# Designing a nanobody against a Clostridium head-tail connector protein

Target, a Clostridium head-tail connector protein: MTNYFRELTLNEAKKHLRVYHDEDDELIKMYINISQSLMDGLVGTNYYYNSKDVEMSKLLQLMYVADMYENSNSFVTSDTQKNKMAINILHLLSLSKPQE

Starting nanobody, numbered sequentially along the chain: QVQLQESGGGLVQPGGSLRLSCSASGSSGRILLMGWYRQALGKQRELVANIDSGGSTFYIDSVKGRFTISRDNAKNMVYLQMNSLKPEDTAVYFCNARALEPSGLVGLPNYWGQGTQVTVSS

A model of the two together, with the target as the first chain:
Amino acid sequence: MTNYFRELTLNEAKKHLRVYHDEDDELIKMYINISQSLMDGLVGTNYYYNSKDVEMSKLLQLMYVADMYENSNSFVTSDTQKNKMAINILHLLSLSKPQE
Amino acid sequence: QVQLQESGGGLVQPGGSLRLSCSASGSSGRILLMGWYRQALGKQRELVANIDSGGSTFYIDSVKGRFTISRDNAKNMVYLQMNSLKPEDTAVYFCNARALEPSGLVGLPNYWGQGTQVTVSS
């Protein structure tokens, strides 16, 4: 089985956050690591072996990083399209099967 | 749900030290991030320090070298050792945690303590 895992890069996160300075780089790196642990704790790591699911996981990871960086509860506790998308991605990742 | 309880605030002279403690209780969920924020009179709450479950730390520039965050994962405690205190450190200090929600909700809800007053004054 091929492991397609990749880390979310700092540059990807900063582009998503629209952060154009370096002052928060270490903080954003911390949030990247936490969000990776969160996803793997919720859905396991079977999705590593499916390249489309790995890339889909990075979309979800960016949502977690943005939530932590902006220090806002509004994305987590509201009935928004963002919450519905995140729930659907988590469900799909939990059902991921290896790409053969 | 996670409940947070701070202690250790007080009145101290400039140059003095205080150690803040925060206990987390309630949910059996995993606490992934703990930290300290502060709010001075008339100002917005600001991050002071964070620590993740692996022990990696972050500090804002104004407290680096003077404040140390640490945690005891077995006791679900977080500490803030504050040395070389200055009048500008005067604020209410709030413990913060982000934890997995047992209900399977997306995201990491913020949990806040009630705050503990730190006053640095001669």
């Amino acid at each position: 089985m091929t492991n397609y895992f990749r880390e979310l890069t700092l540059n990807e996160a900063k582009k998503h956050l629209r952060v154009y300075h370096d002052e928060d780089d270490e903080l954003i790196k911390m949030y990247i690591n936490i969000s990776q642990s969160l996803m793997d704790g919720l859905v396991g790591t079977n999705y590593y072996y499916n390249s489309k699911d790995v890339e889909m996981s990075k979309l979800l990871q960016l949502m977690y990083v943005a939530d932590m960086y902006e220090n806002s509860n509004s994305f987590v506790t509201s009935d928004t399209q963002k919450n519905k998308m995140a729930i659907n991605i988590l469900h799909l990742l939990s059902l991921s099967k290896p790409q053969e | 749900q996670v409940q947070l309880q701070e202690s250790g605030g007080g009145l101290v002279q400039p140059g003095g030290s205080l150690r803040l403690s925060c206990s987390a209780s309630g949910s059996s969920g995993r606490i992934l991030l703990m930290g300290w924020y502060r709010q001075a009179l008339g100002k917005q709450r600001e991050l002071v320090a964070n620590i993740d479950s692996g022990g990696s730390t972050f500090y804002i520039d104004s407290v680096k070298g003077r404040f140390t965050i640490s945690r005891d994962n077995a006791k679900n405690m977080v500490y803030l050792q504050m040395n070389s205190l200055k009048p500008e450190d005067t604020a209410v200090y709030f413990c913060n945690a982000r934890a997995l929600e047992p209900s399977g909700l997306v995201g990491l809800p913020n949990y806040w303590g009630q705050g503990t007053q730190v006053t640095v004054s001669s």

All structures and binding effects here are computed, not measured.

## Round 1: Phe50 and Tyr108

The variant with phenylalanine in place of Asn50 and tyrosine in place of Leu108 is predicted to bind far worse than the starting design, our first reference. In that reference, the binder's Asn50 (CDR2) touches target Met30 and hydrogen-bonds to Tyr31, while Leu108 (CDR3) rests against target Leu38. Phenylalanine cannot make that bond, and both rings need extra room. The variant has no reliable pose, so these explanations remain guesses.

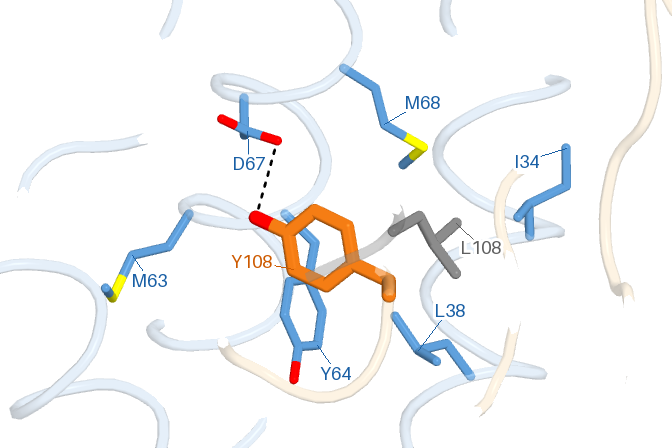
Tyrosine in place of Leu108 near target Leu38, Tyr64 and Met68, with the old side chain gray, the new one orange and target residues blue. In every panel, a dashed line is a polar contact in that particular model; a bond that most other predictions lack is treated as absent in the text.

## Round 2: Val33, Phe50 and Tyr98

The thing to know about valine in place of Leu33, phenylalanine in place of Asn50 and tyrosine in place of Arg98 is that together they weaken predicted binding. The binder's Leu33 (CDR1) meets target Ile34, and Arg98 (CDR3) lies against target Met68 and forms a salt bridge with Asp67. Tyrosine lacks the charge for that bridge, but with several swaps and an uncertain pose, none can be singled out.

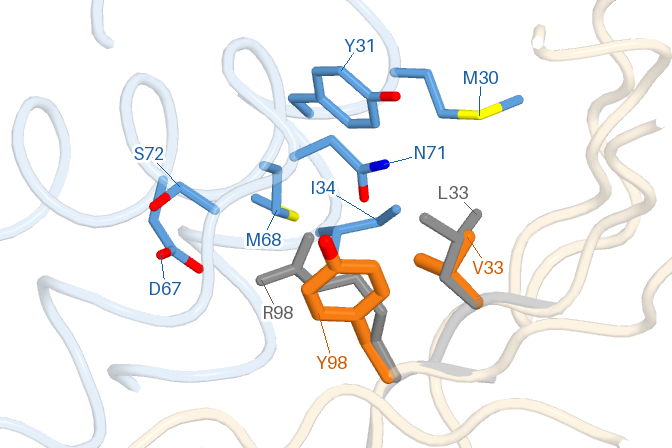
Tyrosine in place of Arg98 and valine in place of Leu33, laid onto the earlier pose near target Ile34, Asp67 and Met68.

## Round 3: Glu52

Glutamate in place of Asp52 is probably a neutral change for predicted binding. The longer CDR2 side chain keeps target Ile34 and reaches Met30. Elsewhere, binder Val106 picks up target Asn83, while binder Asn50 loses its bond to target Tyr31. Gains and losses may cancel, and the reference stays.

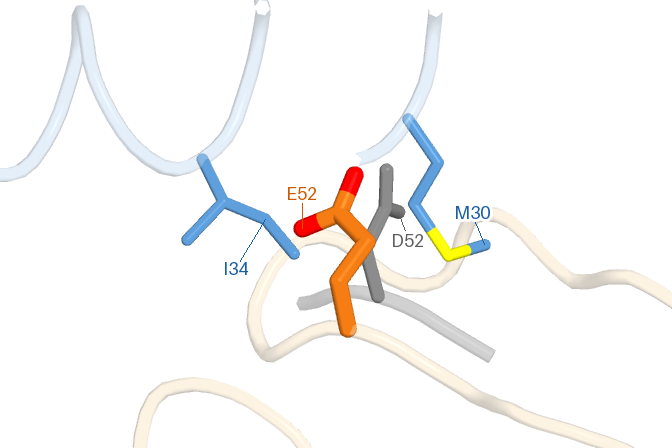
Glutamate in place of Asp52, beside target Met30 and Ile34.

## Round 4: Ile52

Isoleucine in place of Asp52 reduces predicted affinity. A hydrophobic residue might seem a natural partner for target Ile34, yet no dependable pose emerges. Since glutamate is tolerated, this position may prefer a polar side chain or dislike branching near the backbone.

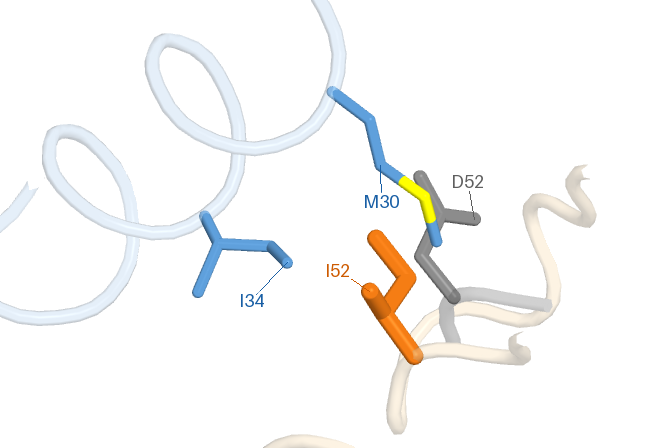
Isoleucine in place of Asp52, near target Met30 and Ile34.

## Round 5: Trp110

The variant with tryptophan in place of Asn110 is one to drop, as it is expected to bind worse. In CDR3, Asn110 hydrogen-bonds to target Asn71 and makes a backbone hydrogen bond with Asn73. A bulky ring may fit this polar loop poorly, though the pose is too uncertain to tell.

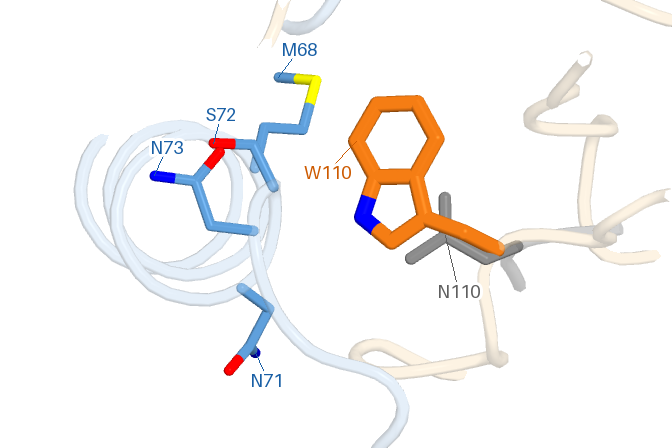
Tryptophan in place of Asn110, near target Asn71, Ser72 and Asn73.

## Round 6: Thr106

Threonine in place of Val106 leaves the predicted interaction about where it was. Valine, in CDR3, sits against Ala86 and Ile87 on a target helix. The similarly shaped threonine meets Ile87 and Leu90 and adds a backbone hydrogen bond with target Tyr64. It looks like an even trade, so the reference is unchanged.

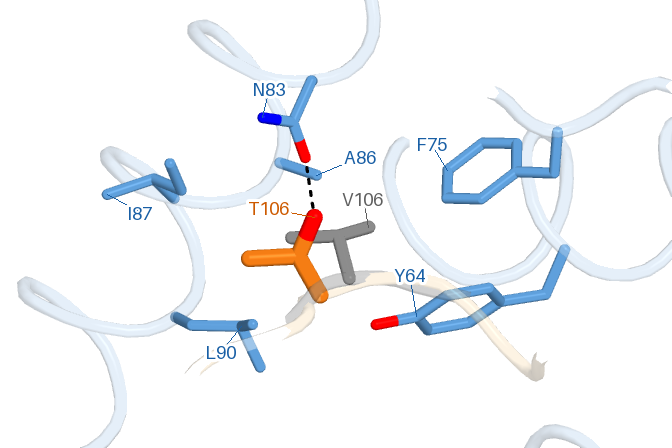
Threonine in place of Val106, among target Tyr64, Ala86, Ile87 and Leu90.

## Round 7: Tyr58, Glu107 and Asp110

Tyrosine in place of Phe58, glutamate in place of Gly107 and aspartate in place of Asn110 probably make a much worse binder, by prediction. In the reference, Phe58 (CDR2) leans on target Leu27, and Gly107 only grazes target Tyr64. The new negative charges could be repelled by target Asp67, but there is no trustworthy pose to check this against.

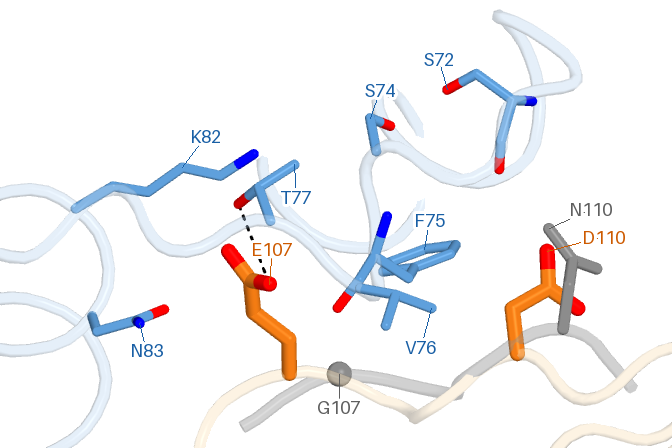
Glutamate in place of Gly107 and aspartate in place of Asn110, near target Ser72, Val76 and Lys82.

## Round 8: Leu58

Leucine in place of Phe58 enhances predicted affinity, and this variant becomes the reference. Where the ring meets target Leu27, leucine also meets Glu26 and Met30, perhaps because it settles more easily along that helix. Farther away, binder Arg45 and Leu108 gain backbone hydrogen bonds with target Asn73 and Asp67, respectively, while binder Leu47 and Asn50 give up target Leu27 and Tyr31. The benefit may therefore not be purely local.

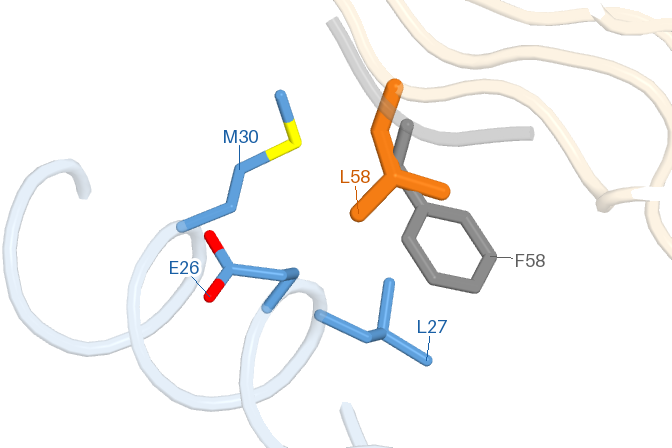
Leucine in place of Phe58, beside target Glu26, Leu27 and Met30.

## Round 9: Val32

The variant with valine in place of Leu32 is a keeper: it is predicted to bind better and becomes the reference. This CDR1 position goes from touching target Ile34 and Leu38 to touching only Ile34. Losing a contact does not explain the gain, although a smaller side chain may let the loop sit more comfortably.

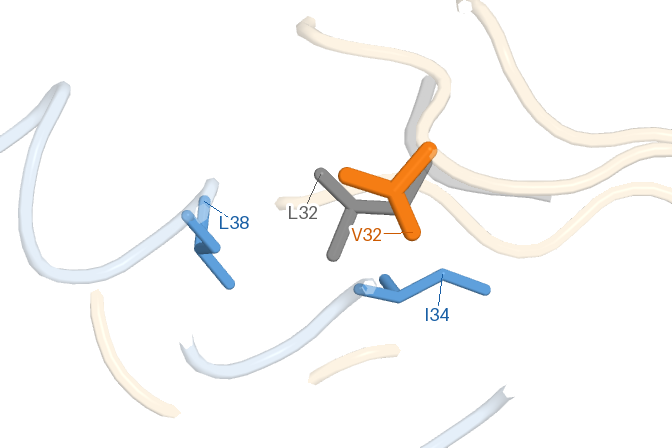
Valine in place of Leu32, beside target Ile34 and Leu38.

## Round 10: Arg107, Tyr109 and Ser110

Arginine in place of Gly107, tyrosine in place of Pro109 and serine in place of Asn110 together strengthen the predicted interaction, giving a new reference. Gly107 and Pro109 had little contact with the target. Now Arg107 forms a salt bridge with target Asp67 and a hydrogen bond to Asn83, and Tyr109 rests on target Val76. Ser110 gives up asparagine's bond to the backbone of target Asn71.

The pose shifts, and binder Arg98 leaves Asp67 to bond with target Asn71 and the Glu70 backbone. The arginines thus divide the polar work, though this round cannot apportion credit.

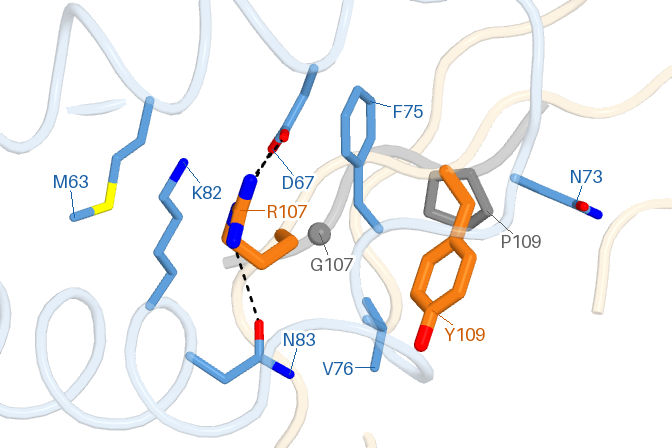
Arginine in place of Gly107 and tyrosine in place of Pro109, near target Asp67, Val76 and Asn83.

## Round 11: Leu107, Phe109 and Asn110

Leucine in place of Arg107, phenylalanine in place of Tyr109 and asparagine in place of Ser110 likely give a poorer binder in the model. Leu107 touches target Tyr64, Lys82 and Asn83 but cannot form arginine's polar bonds, and Phe109 loses target Val76. Asn110 bonds to the target backbone at Asn71, Ser72 and Ser74, and binder Arg98 returns to target Asp67, apparently without making up the loss.

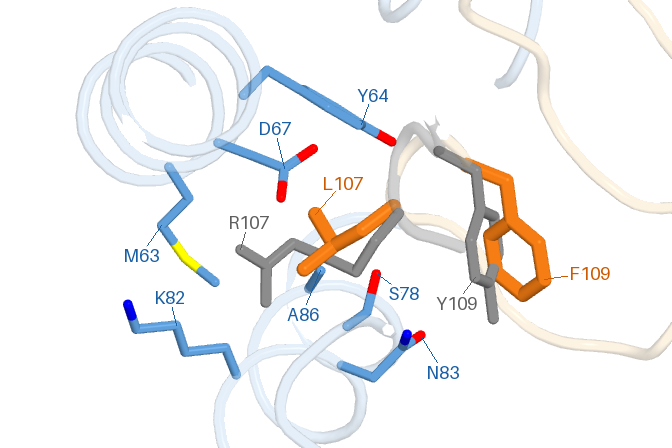
Leucine in place of Arg107 and phenylalanine in place of Tyr109, near target Tyr64, Asp67, Lys82 and Asn83.

## Round 12: Ile33 and Leu109

Isoleucine in place of Leu33, with leucine in place of Tyr109, lowers computed affinity. Ile33 keeps the same target partners, Met30, Tyr31 and Ile34, whereas Leu109 loses target Val76. That points toward position 109, although the changed shape at 33 could also matter.

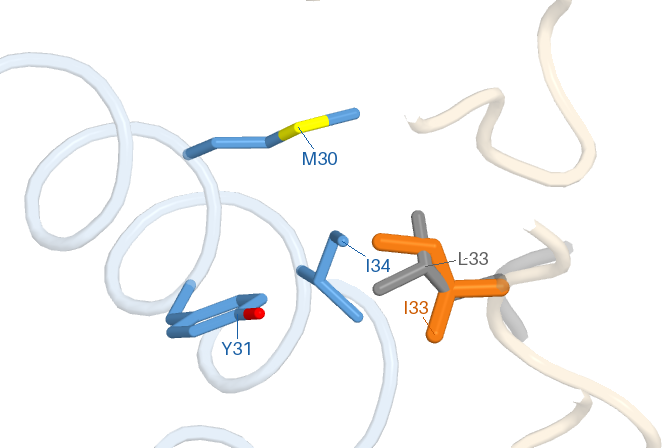
Isoleucine in place of Leu33, beside target Met30, Tyr31 and Ile34.

## Round 13: Tyr33, Ile100 and Lys107

The variant with tyrosine in place of Leu33, isoleucine in place of Leu100 and lysine in place of Arg107 is set aside, with weaker predicted binding. In a shifted pose, Tyr33 trades target Met30 for Met68, and Ile100 keeps target Leu38 but loses Leu42. Lys107, though still positive, abandons target Asp67 and Asn83 and merely brushes Ser78. Any of these changes could contribute.

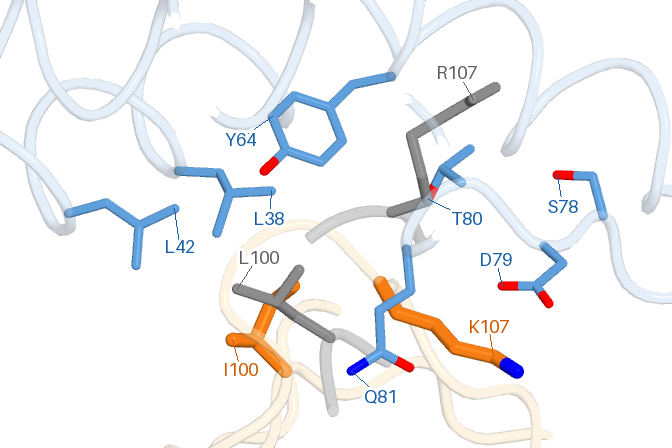
Lysine in place of Arg107 and isoleucine in place of Leu100, near target Leu38, Leu42 and Ser78.

## Round 14: Thr106, Tyr107 and His109

Threonine in place of Val106, tyrosine in place of Arg107 and histidine in place of Tyr109 greatly weaken the modelled interaction. Thr106 keeps target Ala86, Ile87 and Leu90 but loses the backbone bond with Tyr64 that valine now makes. Tyr107 only skims target Asp67 and Asn83, and His109 meets target Phe75 instead of Val76. Threonine was neutral earlier, so the other swaps are the likelier causes.

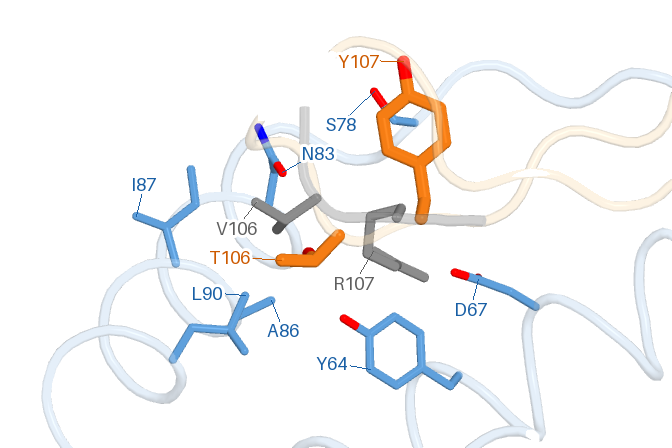
Tyrosine in place of Arg107 and threonine in place of Val106, near target Asp67, Asn83 and Ile87.

## Round 15: Tyr33, Pro105 and Val109

Tyrosine in place of Leu33, proline in place of Leu105 and valine in place of Tyr109 are expected to make a far poorer binder. Pro105 gains target Leu90 and a backbone bond with Tyr64, where leucine hardly engaged the target. However, Tyr33 again exchanges target Met30 for Met68, Val109 loses target Val76, and binder Val32, Leu47 and Asp52 all shed contacts. A local gain can accompany a wider loss.

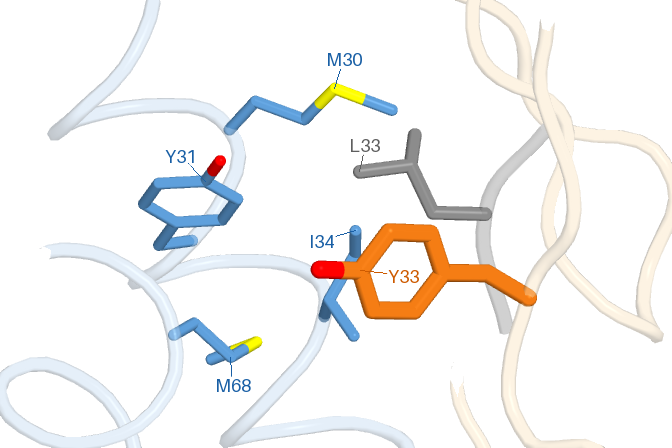
Tyrosine in place of Leu33, near target Met30, Tyr31, Ile34 and Met68.

## Round 16: Pro109

Proline in place of Tyr109 sharply reduces predicted affinity. The contact with target Val76 disappears, and binder Arg98 loses its bond to the backbone of target Glu70. This lone swap restores the starting residue, supporting a role for tyrosine in round 10's gain. Its reach probably matters, and proline may also constrain the remodelled loop.

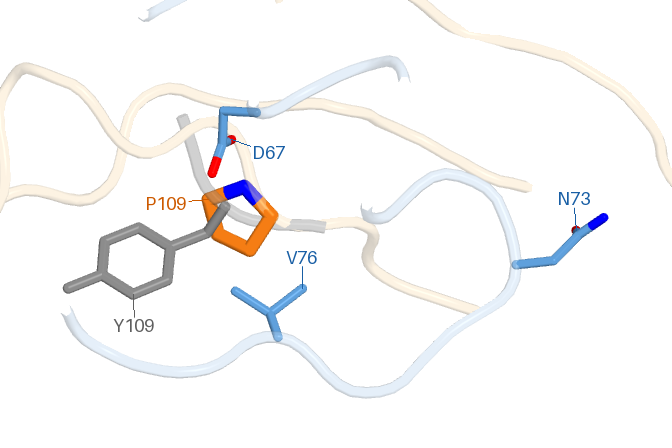
Proline in place of Tyr109, near target Asp67, Asn73 and Val76.

## Round 17: Phe58 and Pro106

The variant with phenylalanine in place of Leu58 and proline in place of Val106 is predicted to bind better and takes over as the reference. Phe58 keeps target Glu26 and Leu27 but drops Met30. Pro106 preserves valine's contacts with target Tyr64, Ala86, Ile87 and Leu90, and binder Asn50 recovers its bond to target Tyr31. Proline may stiffen CDR3 in a useful shape, but neither swap is tested alone here. Leucine's earlier advantage at 58 may depend on context.

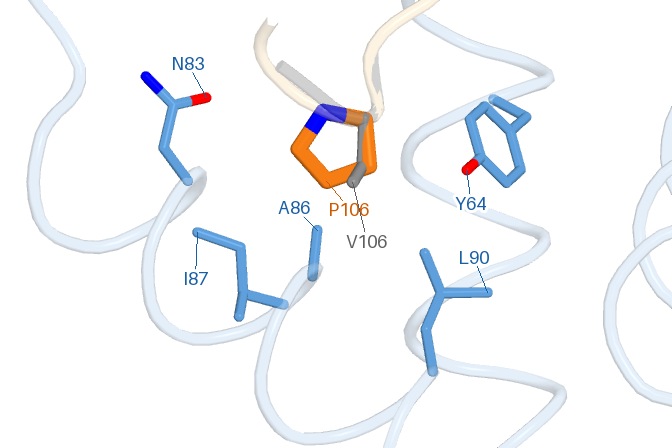
Proline in place of Val106, among target Tyr64, Ala86, Ile87 and Leu90.

## Round 18: Trp32, Tyr58 and Leu107

Tryptophan in place of Val32, tyrosine in place of Phe58 and leucine in place of Arg107 severely weaken predicted binding. The binder moves: Trp32 meets target Ile87 and Leu90 instead of Ile34, Tyr58 meets target Leu95 instead of Glu26 and Leu27, and Leu107 has none of arginine's bonds. Added bulk at 32 and lost charge at 107 could both disfavor the previous pose.

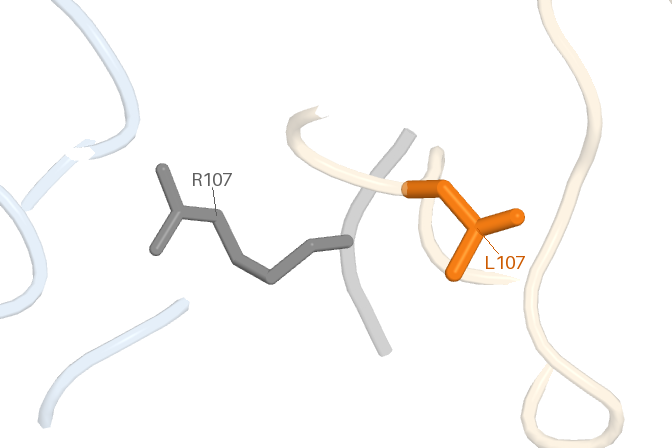
Leucine in place of Arg107, with the old binder laid onto the new pose and no target residue close enough to draw.

## Round 19: Lys107

Lysine in place of Arg107 probably makes a much weaker binder, according to the prediction. Arginine lies along target Met63, Val76 and Lys82 while bonding to Asp67 and Asn83. Lysine only grazes target Thr77 and Asn83, and binder Arg98 takes over the salt bridge, losing bonds to the target backbone. Charge alone seems insufficient: arginine's broad guanidinium group can bond in several directions at once.

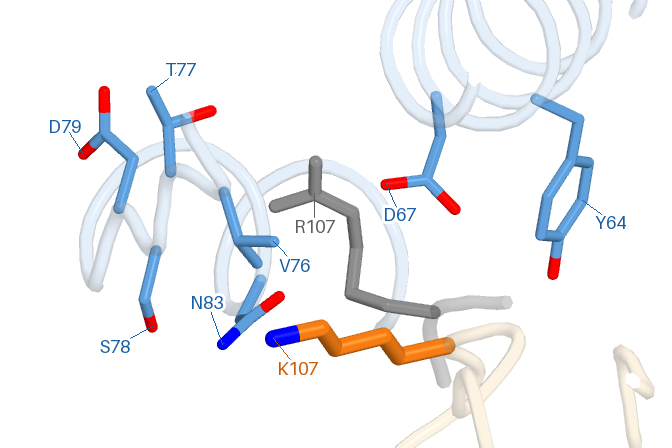
Lysine in place of Arg107, near target Asp67, Thr77 and Asn83.

## The final design

The best design comes from round 17, with a confidently modelled interface and far better predicted binding than the start. It carries Val32, Pro106, Arg107, Tyr109 and Ser110, with position 58 back to phenylalanine.

Final sequence: QVQLQESGGGLVQPGGSLRLSCSASGSSGRIVLMGWYRQALGKQRELVANIDSGGSTFYIDSVKGRFTISRDNAKNMVYLQMNSLKPEDTAVYFCNARALEPSGLPRLYSYWGQGTQVTVSS

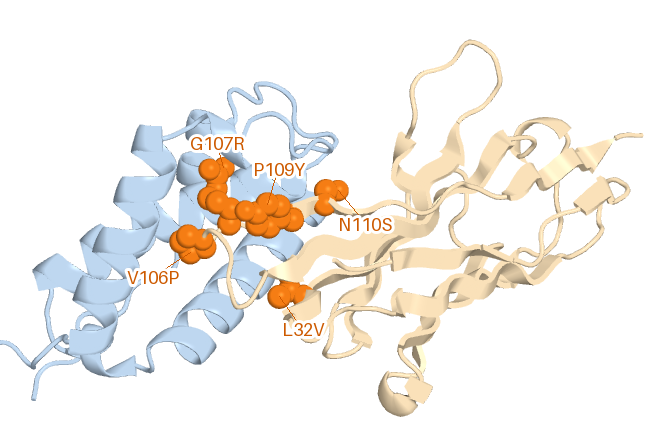
The final complex, with the target pale blue, the binder pale orange and side chains that differ from the start as orange spheres.

## What this target wants from a binder

The predictions favor a CDR3 with arginine at 107, bridging target Asp67 and Asn83, and tyrosine at 109, against target Asn73 and Val76. Single swaps support both. Binder Arg98 complements them by bonding to target Asn71 and the nearby backbone, and a small polar residue at 110 suits the same loop.

Around this center, the models favor hydrophobic cover for the target's helices: binder Leu100 and Leu108 at target Leu38, and a compact residue such as Pro106 at target Ala86, Ile87 and Leu90. Along target Leu27 to Ile34, they favor the binder's Val32, Leu33, a hydrogen-bonding Asn50, an acidic residue at 52, and leucine or phenylalanine at 58.

They disfavor lysine at binder position 107, proline at 109, isoleucine at 52 and tryptophan at 110. Bulky rings at 32, 33 and 50, and tyrosine at 58, also look risky, though these appear only alongside other swaps.